The target was the YerC/YecD family TrpR-related protein from Lysobacter niastensis.

Target sequence: MKRRAQEVDAAEDPMGSLAAAFAGLRSTAQIKAFLEDLCTPAELESMTDRWRVVPLLAEGVPYREIHERTAVSVTTIGRVARTLERGAGGYAAAMARHTKRSR

Starting binder sequence: QRPLTEQERFTALLTEAGRTGDMSPFREFMMEFLGDDEAGRKELEEEMEEAKEMAREMAAEAQ

This is the structural model for those sequences.
Amino acid sequence: MKRRAQEVDAAEDPMGSLAAAFAGLRSTAQIKAFLEDLCTPAELESMTDRWRVVPLLAEGVPYREIHERTAVSVTTIGRVARTLERGAGGYAAAMARHTKRSR
Amino acid sequence: QRPLTEQERFTALLTEAGRTGDMSPFREFMMEFLGDDEAGRKELEEEMEEAKEMAREMAAEAQ
Repeated sequence: MKRRAQEVDAAEDPMGSLAAAFAGLRSTAQIKAFLEDLCTPAELESMTDRWRVVPLLAEGVPYREIHERTAVSVTTIGRVARTLERGAGGYAAAMARHTKRSR
Repeated sequence: QRPLTEQERFTALLTEAGRTGDMSPFREFMMEFLGDDEAGRKELEEEMEEAKEMAREMAAEAQ
């Protein structure tokens, strides 16, 4: 695949352009830096809260225990669970990599 | 019959709330679920408008 095919026009597909920027990063450190530049602290906190909940839900941890362990609101836990079941599949893809690393 | 998981009960009650427009059964379930967790109860009340929005989305998907 040629490098030309990686270019995404932000004016025509802004979400695709942003995703391509992430895909070009090579390390956890680069991705962390990009997120810190892109987001406010509140946005980062919201996103990291959601990610913390994902593997716990996949392991079958009950909602009450997740809430107690993470302090993440039950409404947020419920939305993450719904997204795992009916979303775009991004959590599942990221979780597959997470499981390999945590073993 | 088998007991529903917390996730299944959450989903069922919220979907029904979206269908009927009545959040009371979901709210009651959540208050019982949270028990004497005062911070959690206050958080639920503050997030009720978001919960209503999620309920509408879930009911629409179930149609």

Every structure and every effect on binding described here was a computational prediction, not a measurement.

## Glu57→Asp

Glu57, in the binder's third helix, formed a salt bridge with target Arg79. The Glu57→Asp edit was predicted to spare affinity, and the starting design remained the parent. The shorter aspartate lost the bridge and only grazed target Arg82, which suggested that this charge pair contributed little.

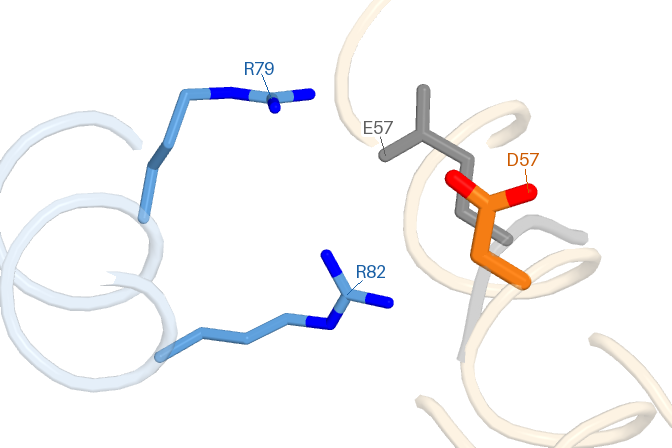
Glu57→Asp, with the old side chain in gray, the new one in orange, and target Arg79 and Arg82 in blue. Here and below, any dashes link polar atoms that lie close in one sampled model; some don't hold up in repeat predictions, and the text doesn't count them.

## Glu47→Asp/Met58→Tyr

In the same binder helix, Glu47 hydrogen-bonded to target Ser73 and Thr75, while Met58 rested against target Arg82. The computed verdict on Glu47→Asp/Met58→Tyr was a probable improvement, and this mutant became the parent. Asp47 kept the bond and the packing with Thr75, and Tyr58 lay against Arg82. A shorter acid has less flexibility to lose, and aromatic rings pair well with arginine, so either edit could have helped.

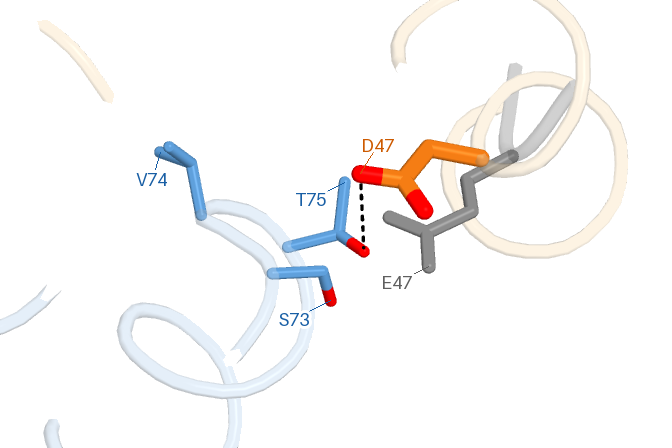
Glu47→Asp beside target Ser73, Val74 and Thr75.

## Glu61→His

Near the binder's C-terminus, Glu61 made salt bridges with target Arg82 and Arg86. The Glu61→His mutant's affinity was estimated to be lower than the parent's. Histidine hardly reached either arginine, and its mostly neutral ring was probably a poor partner for this positive patch.

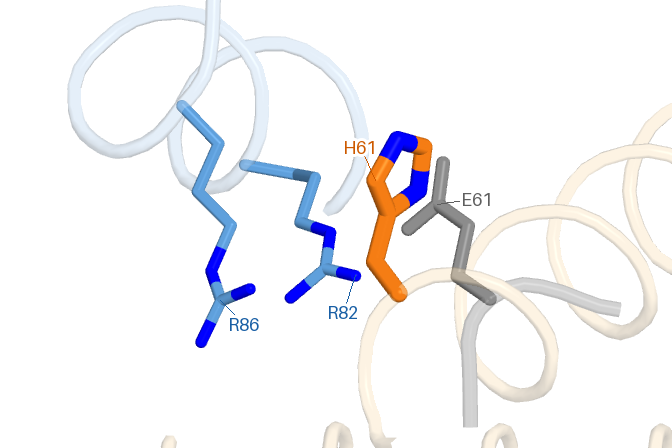
Glu61→His with target Arg82 and Arg86.

## Asp47→Gln

Binder Asp47 sat against target Thr75 and hydrogen-bonded to it. With Asp47→Gln, the complex was expected to form less readily. The mutant could not be placed reliably on the target, so its contacts were unknown. Since glutamate, of similar length, had also bonded to Thr75, the missing negative charge may have mattered.

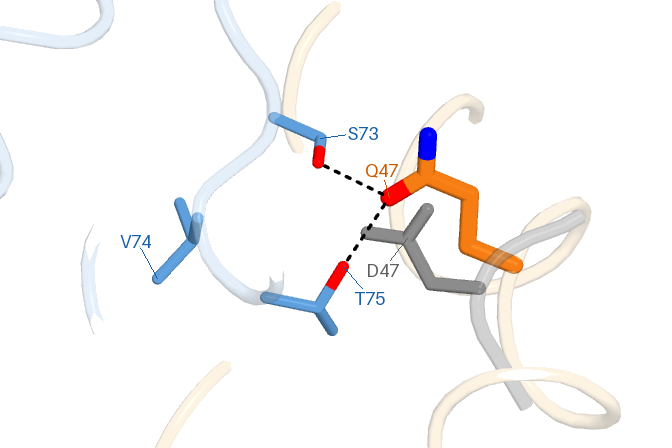
Asp47→Gln near target Ser73, Val74 and Thr75.

## Phe33→Asp

Phe33, in the binder's second helix, nestled against target Tyr63, Arg64 and Val74, and its backbone hydrogen-bonded to Arg64. The Phe33→Asp edit was predicted to compromise affinity. No dependable bound structure emerged, but a small, charged side chain would be an unlikely substitute for a ring covering a largely nonpolar surface.

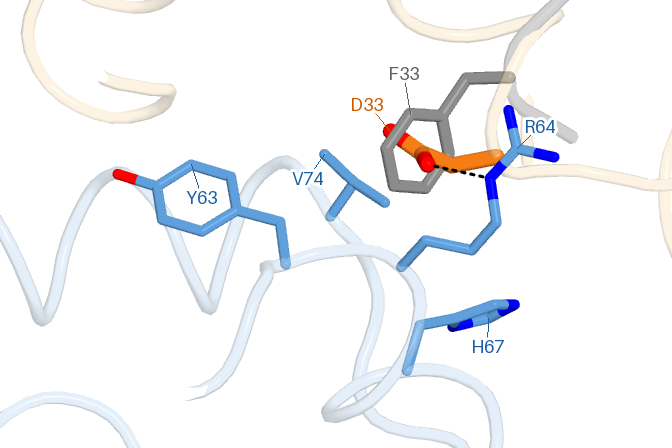
Phe33→Asp among target Tyr63, Arg64, His67 and Val74.

## Glu50→Arg

Glu50, in the binder's third helix, was salt-bridged to target Arg79. Modelling marked Glu50→Arg as a probable impairment. The mutant's position on the target was uncertain, though reversing the charge plausibly turned attraction to Arg79 into repulsion.

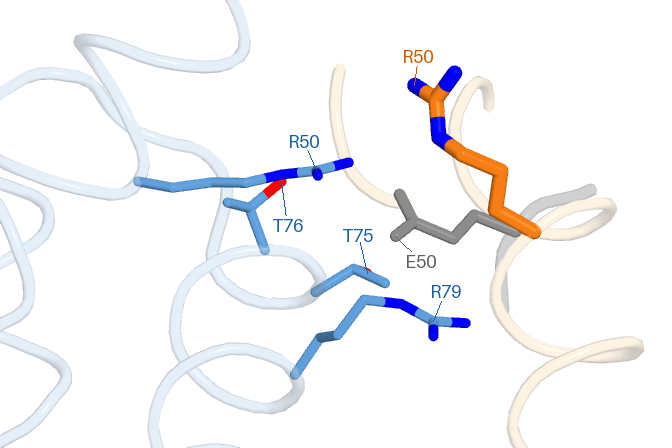
The binder's Glu50→Arg edit with target Thr75, Thr76 and Arg79.

## Phe33→Tyr

Phe33→Tyr added a hydroxyl to the binder ring that lay against target Tyr63, Arg64 and Val74. This mutant's estimated affinity fell below the parent's. Tyr33 hydrogen-bonded to the backbone of Tyr63 and Arg64 but no longer covered Val74. Elsewhere in the binder, Phe10 also left Val74, Gln7 left Tyr63, and Glu6 lost its bond to the Arg64 backbone. The new hydrogen bonds apparently did not repay these losses.

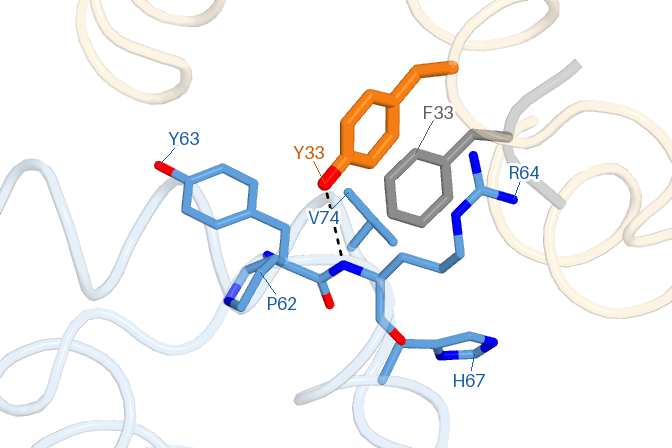
Phe33→Tyr among target Tyr63, Arg64, His67 and Val74.

## Glu43→Met/Glu61→Asp

Binder Glu43 hydrogen-bonded to target His67, and Glu61, farther along the third helix, paired with target Arg82 and Arg86. After Glu43→Met/Glu61→Asp, the complex was predicted to assemble less readily. There was no trustworthy arrangement to inspect. Methionine may have forfeited the hydrogen bond, or aspartate may have fallen short of the arginines, but the effects could not be separated.

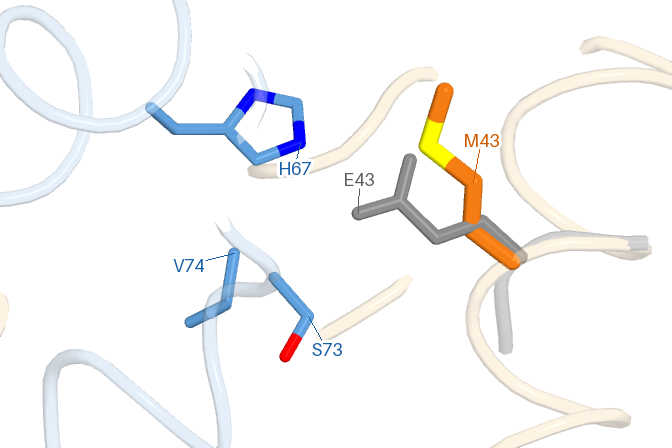
Glu43→Met, overlaid on the parent's pose, near target His67, Ser73 and Val74.

## Leu34→Phe

Leu34, in the loop after the binder's second helix, only brushed target His67 and Val74. The Leu34→Phe edit boosted predicted affinity and was carried forward. The larger ring packed against both residues, probably filling space that leucine had left open. Other binder contacts shifted too: Gln7 moved from target Tyr63 to Arg82, Met30 reached target Thr75, and Phe10 left Val74.

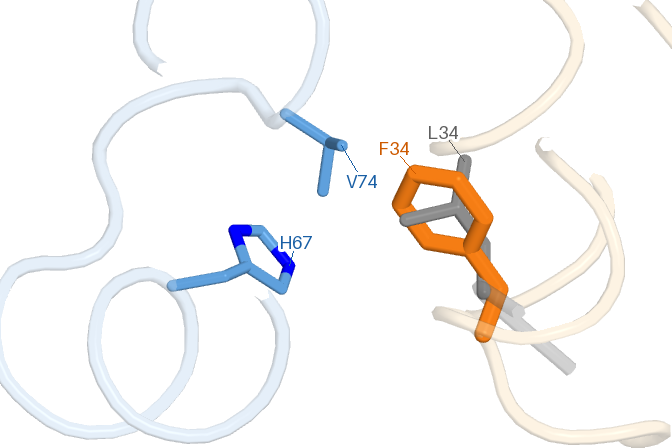
Leu34→Phe beside target His67 and Val74.

## Thr11→Gln/Glu61→Ser

Thr11, in the binder's first helix, touched target Arg82, which was now binder Glu61's only salt-bridge partner. Thr11→Gln/Glu61→Ser was computed to be a probable wash, and the parent was kept. Gln11 stayed against Arg82 and added a hydrogen bond to target Glu85, while Ser61 hydrogen-bonded to Arg82. These polar contacts may have offset the lost bridge.

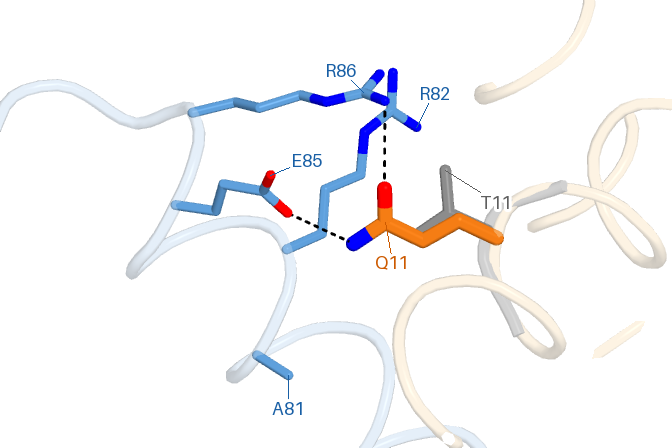
Thr11→Gln with target Ala81, Arg82, Glu85 and Arg86.

## Glu6→Gln/Phe10→Tyr

In the binder's first helix, Glu6 lay against target Tyr63 and hydrogen-bonded to its backbone, while Phe10 contacted target Tyr63, Thr75 and Gly78. The Glu6→Gln/Phe10→Tyr mutant's affinity was estimated to be far lower than the parent's. Both new residues kept those contacts, and Tyr10 added a bond to the Thr75 backbone, although binder Gln7 left target Arg82. The contacts did not explain so large a drop. Removing a charge or burying a hydroxyl might have been responsible.

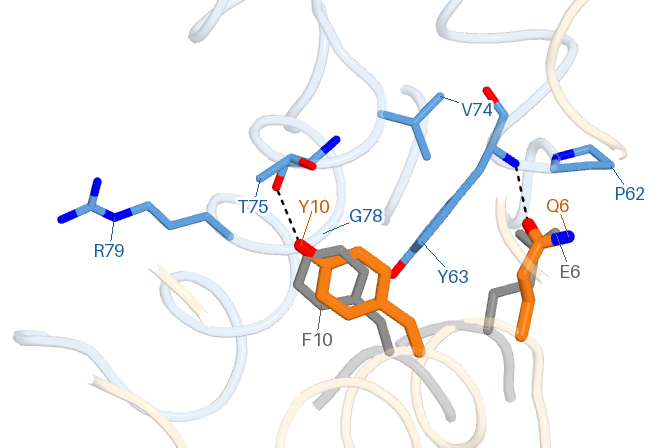
Glu6→Gln/Phe10→Tyr with target Tyr63, Val74, Thr75 and Gly78.

## Glu6→Ile

Glu6→Ile changed only the binder residue that both leaned on target Tyr63 and bonded to its backbone. The complex was expected to form far less readily. Isoleucine preserved the packing, but its side chain could not accept a hydrogen bond. Among several shifts elsewhere, a new salt bridge from binder Asp36 to target Arg64 did not compensate. Leaving the target backbone without its polar partner was a likely cost.

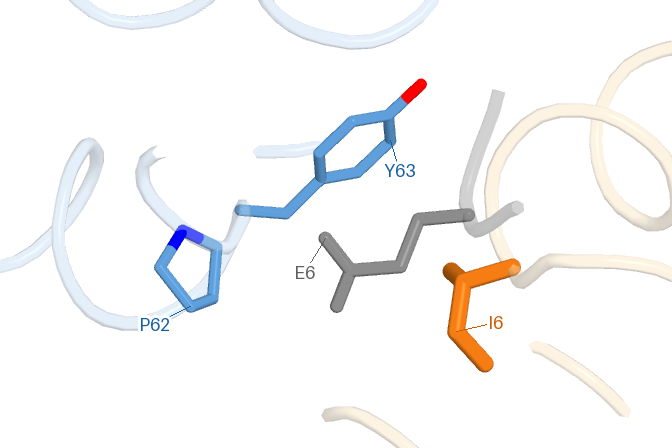
Glu6→Ile beside target Pro62 and Tyr63.

## Glu50→Gln

In the current parent, binder Glu50 hydrogen-bonded to target Ser73 and Thr76 and touched Thr75. The Glu50→Gln edit left predicted affinity about the same and was not adopted. Glutamine reproduced all of these contacts. Together with the earlier arginine mutant, this suggested that the position needed no negative charge but disfavored a long, positive side chain.

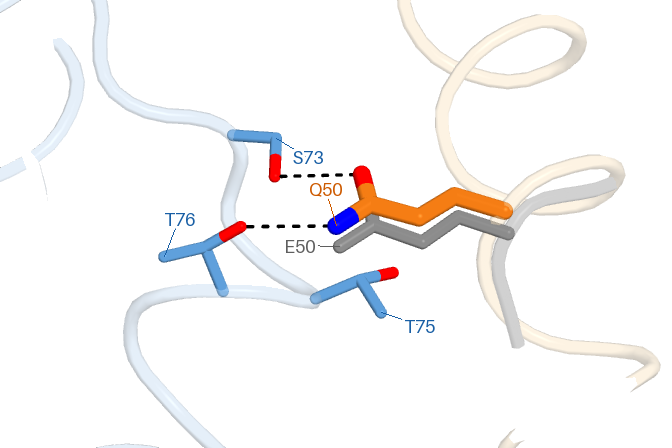
Glu50→Gln with target Ser73, Thr75 and Thr76.

## Phe34→Met

The binder's loop residue Phe34 covered target His67 and Val74. For Phe34→Met, the prediction was a probable impairment. Methionine found no lasting contact with the target, and the surrounding shifts that had accompanied phenylalanine were reversed. As with leucine, hydrophobicity alone seemed insufficient without a broad, rigid ring.

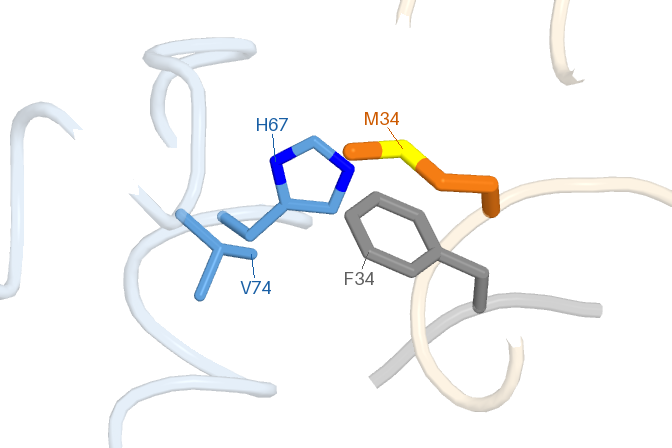
Phe34→Met beside target His67 and Val74.

## Met54→Phe

Met54, in the binder's third helix, lay across target Thr75 and Arg79. The Met54→Phe mutant's affinity was estimated to be higher than the parent's, and it became the new parent. Phe54 packed against Arg79 alone, while binder Ala51 met Thr75 and binder Tyr58 also reached Arg79. The salt bridge from binder Glu57 disappeared. Aromatic faces probably suited this arginine's flat guanidinium group and aliphatic stem.

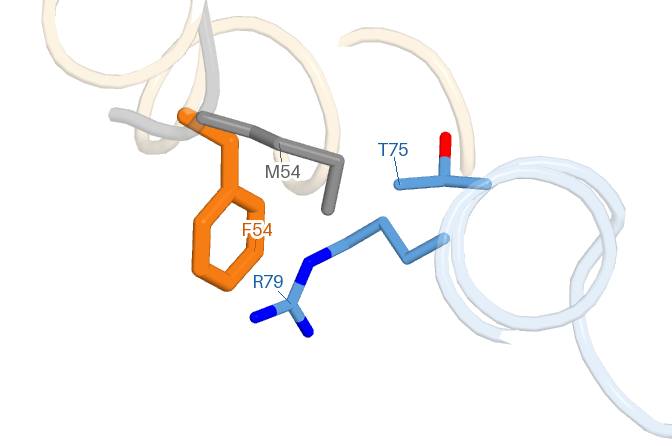
Met54→Phe with target Thr75 and Arg79.

## Glu6→Lys/Phe10→Lys

Binder Glu6 still bonded to the backbone of target Tyr63, and Phe10 still sat against target Tyr63, Thr75 and Gly78. With Glu6→Lys/Phe10→Lys, the complex was predicted to form far less readily. No reliable binding geometry was found. The edits removed a hydrogen-bond acceptor and a ring while bringing positive charges toward an arginine-rich surface, and any of these changes could have contributed.

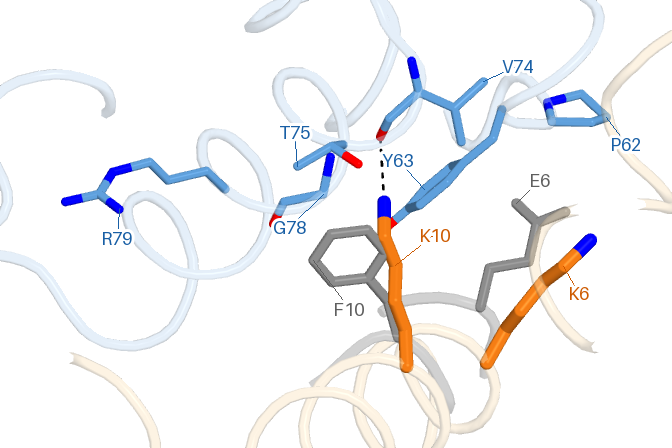
Glu6→Lys/Phe10→Lys with target Tyr63, Thr75, Gly78 and Arg79.

## Ala51→Leu/Phe54→Leu

Binder Ala51 touched target Thr75, and Phe54, a helical turn away, rested on target Arg79. The Ala51→Leu/Phe54→Leu edits were computed to weaken affinity. Leu51 still met Thr75, and Leu54 contacted target Gly78 and Arg79, but the binder shifted on the target. Its Glu6 lost packing with target Tyr63 and gained a salt bridge to Arg64. The altered side-chain shapes may have prevented the original seating.

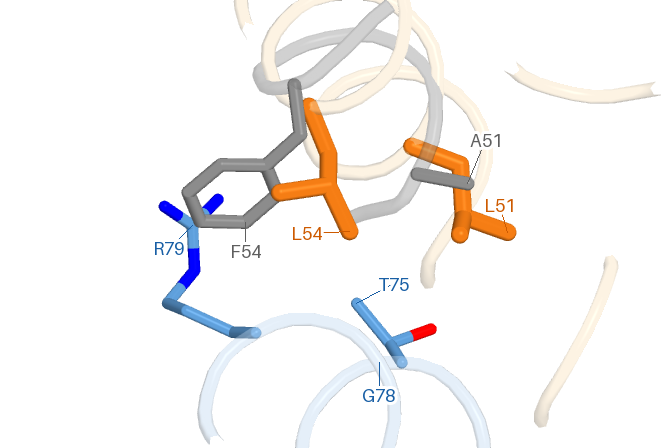
Ala51→Leu/Phe54→Leu, with the parent overlaid on the mutant's pose, near target Thr75, Gly78 and Arg79.

## Ala51→Leu

Ala51→Leu alone enlarged the small binder residue facing target Thr75, with Phe54 left in place. The computed call was a probable impairment, and a large one. Leucine kept the Thr75 contact, but binder Gln7 left target Ala81, Arg82 and Glu85 for Tyr63. Bulk at this close approach probably disturbed the wider fit. The milder loss in the double mutant hinted that a smaller residue at binder position 54 eased the crowding.

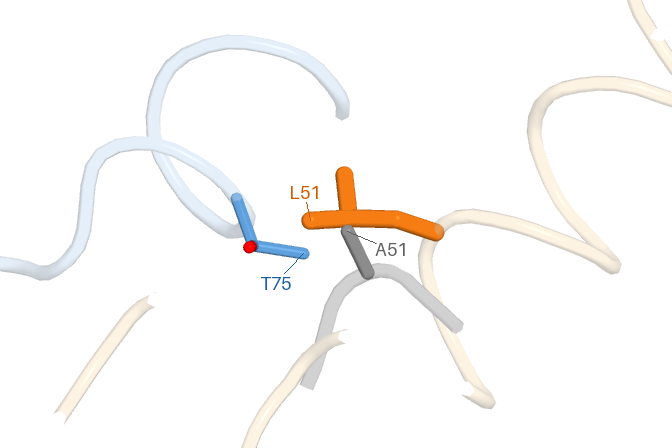
Ala51→Leu beside target Thr75.

## Gly35→Glu/Phe54→Trp

Gly35, in the binder's loop, scarcely reached target Arg64, while Phe54 lay against target Arg79. The Gly35→Glu/Phe54→Trp mutant's estimated affinity was far below the parent's. Its placement was too uncertain to assign contacts. Tryptophan may have been too large, or the loop may have needed glycine's flexibility, but neither edit was tested alone.

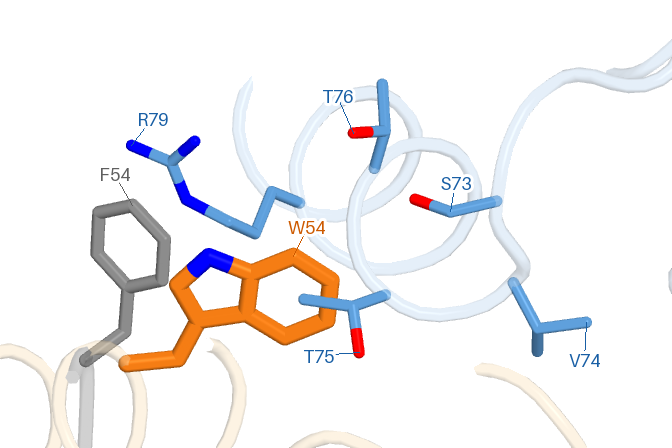
Phe54→Trp, overlaid on the parent's pose, near target Thr75, Thr76 and Arg79.

## The resulting design

The best design overall carried Leu34→Phe/Glu47→Asp/Met54→Phe/Met58→Tyr. It was predicted to bind far better than the starting design, with moderate confidence in the modelled interface.

Final binder sequence: QRPLTEQERFTALLTEAGRTGDMSPFREFMMEFFGDDEAGRKELEEDMEEAKEFAREYAAEAQ

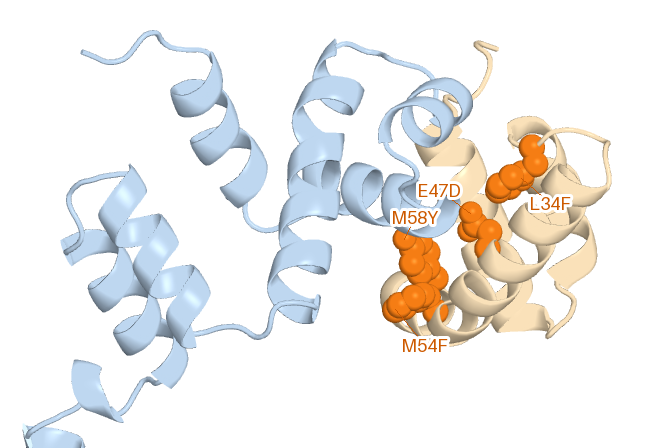
The final complex, with the target in pale blue, the binder in pale orange, and side chains that differ from the start as orange spheres.

Over the target surface formed by Tyr63, Arg64, His67 and Val74, the predictions favored phenylalanine at binder positions 33 and 34. Aspartate and even tyrosine fared worse at 33, as did leucine and methionine at 34. Nearby, they favored keeping binder Glu6 as a hydrogen-bond acceptor for the Tyr63 backbone. Binder Phe10 also appeared worth keeping, although it was only ever changed together with Glu6.

Around target Ser73, Thr75 and Thr76, the predictions favored a close, polar fit from the binder: an acid at 47, glutamate or glutamine at 50, and a small residue such as alanine at 51. Along target Arg79 and Arg82, they favored phenylalanine at binder position 54, accompanied by Tyr58, whose contribution was never separated from that of Asp47. Glutamate suited binder position 61 better than histidine did, whereas the salt bridge from position 57 seemed dispensable.

The changes to avoid, as modelled, were added positive charge near the target's arginines, extra bulk opposite its Thr75, and polar groups that displaced nonpolar packing, even when they brought new hydrogen bonds.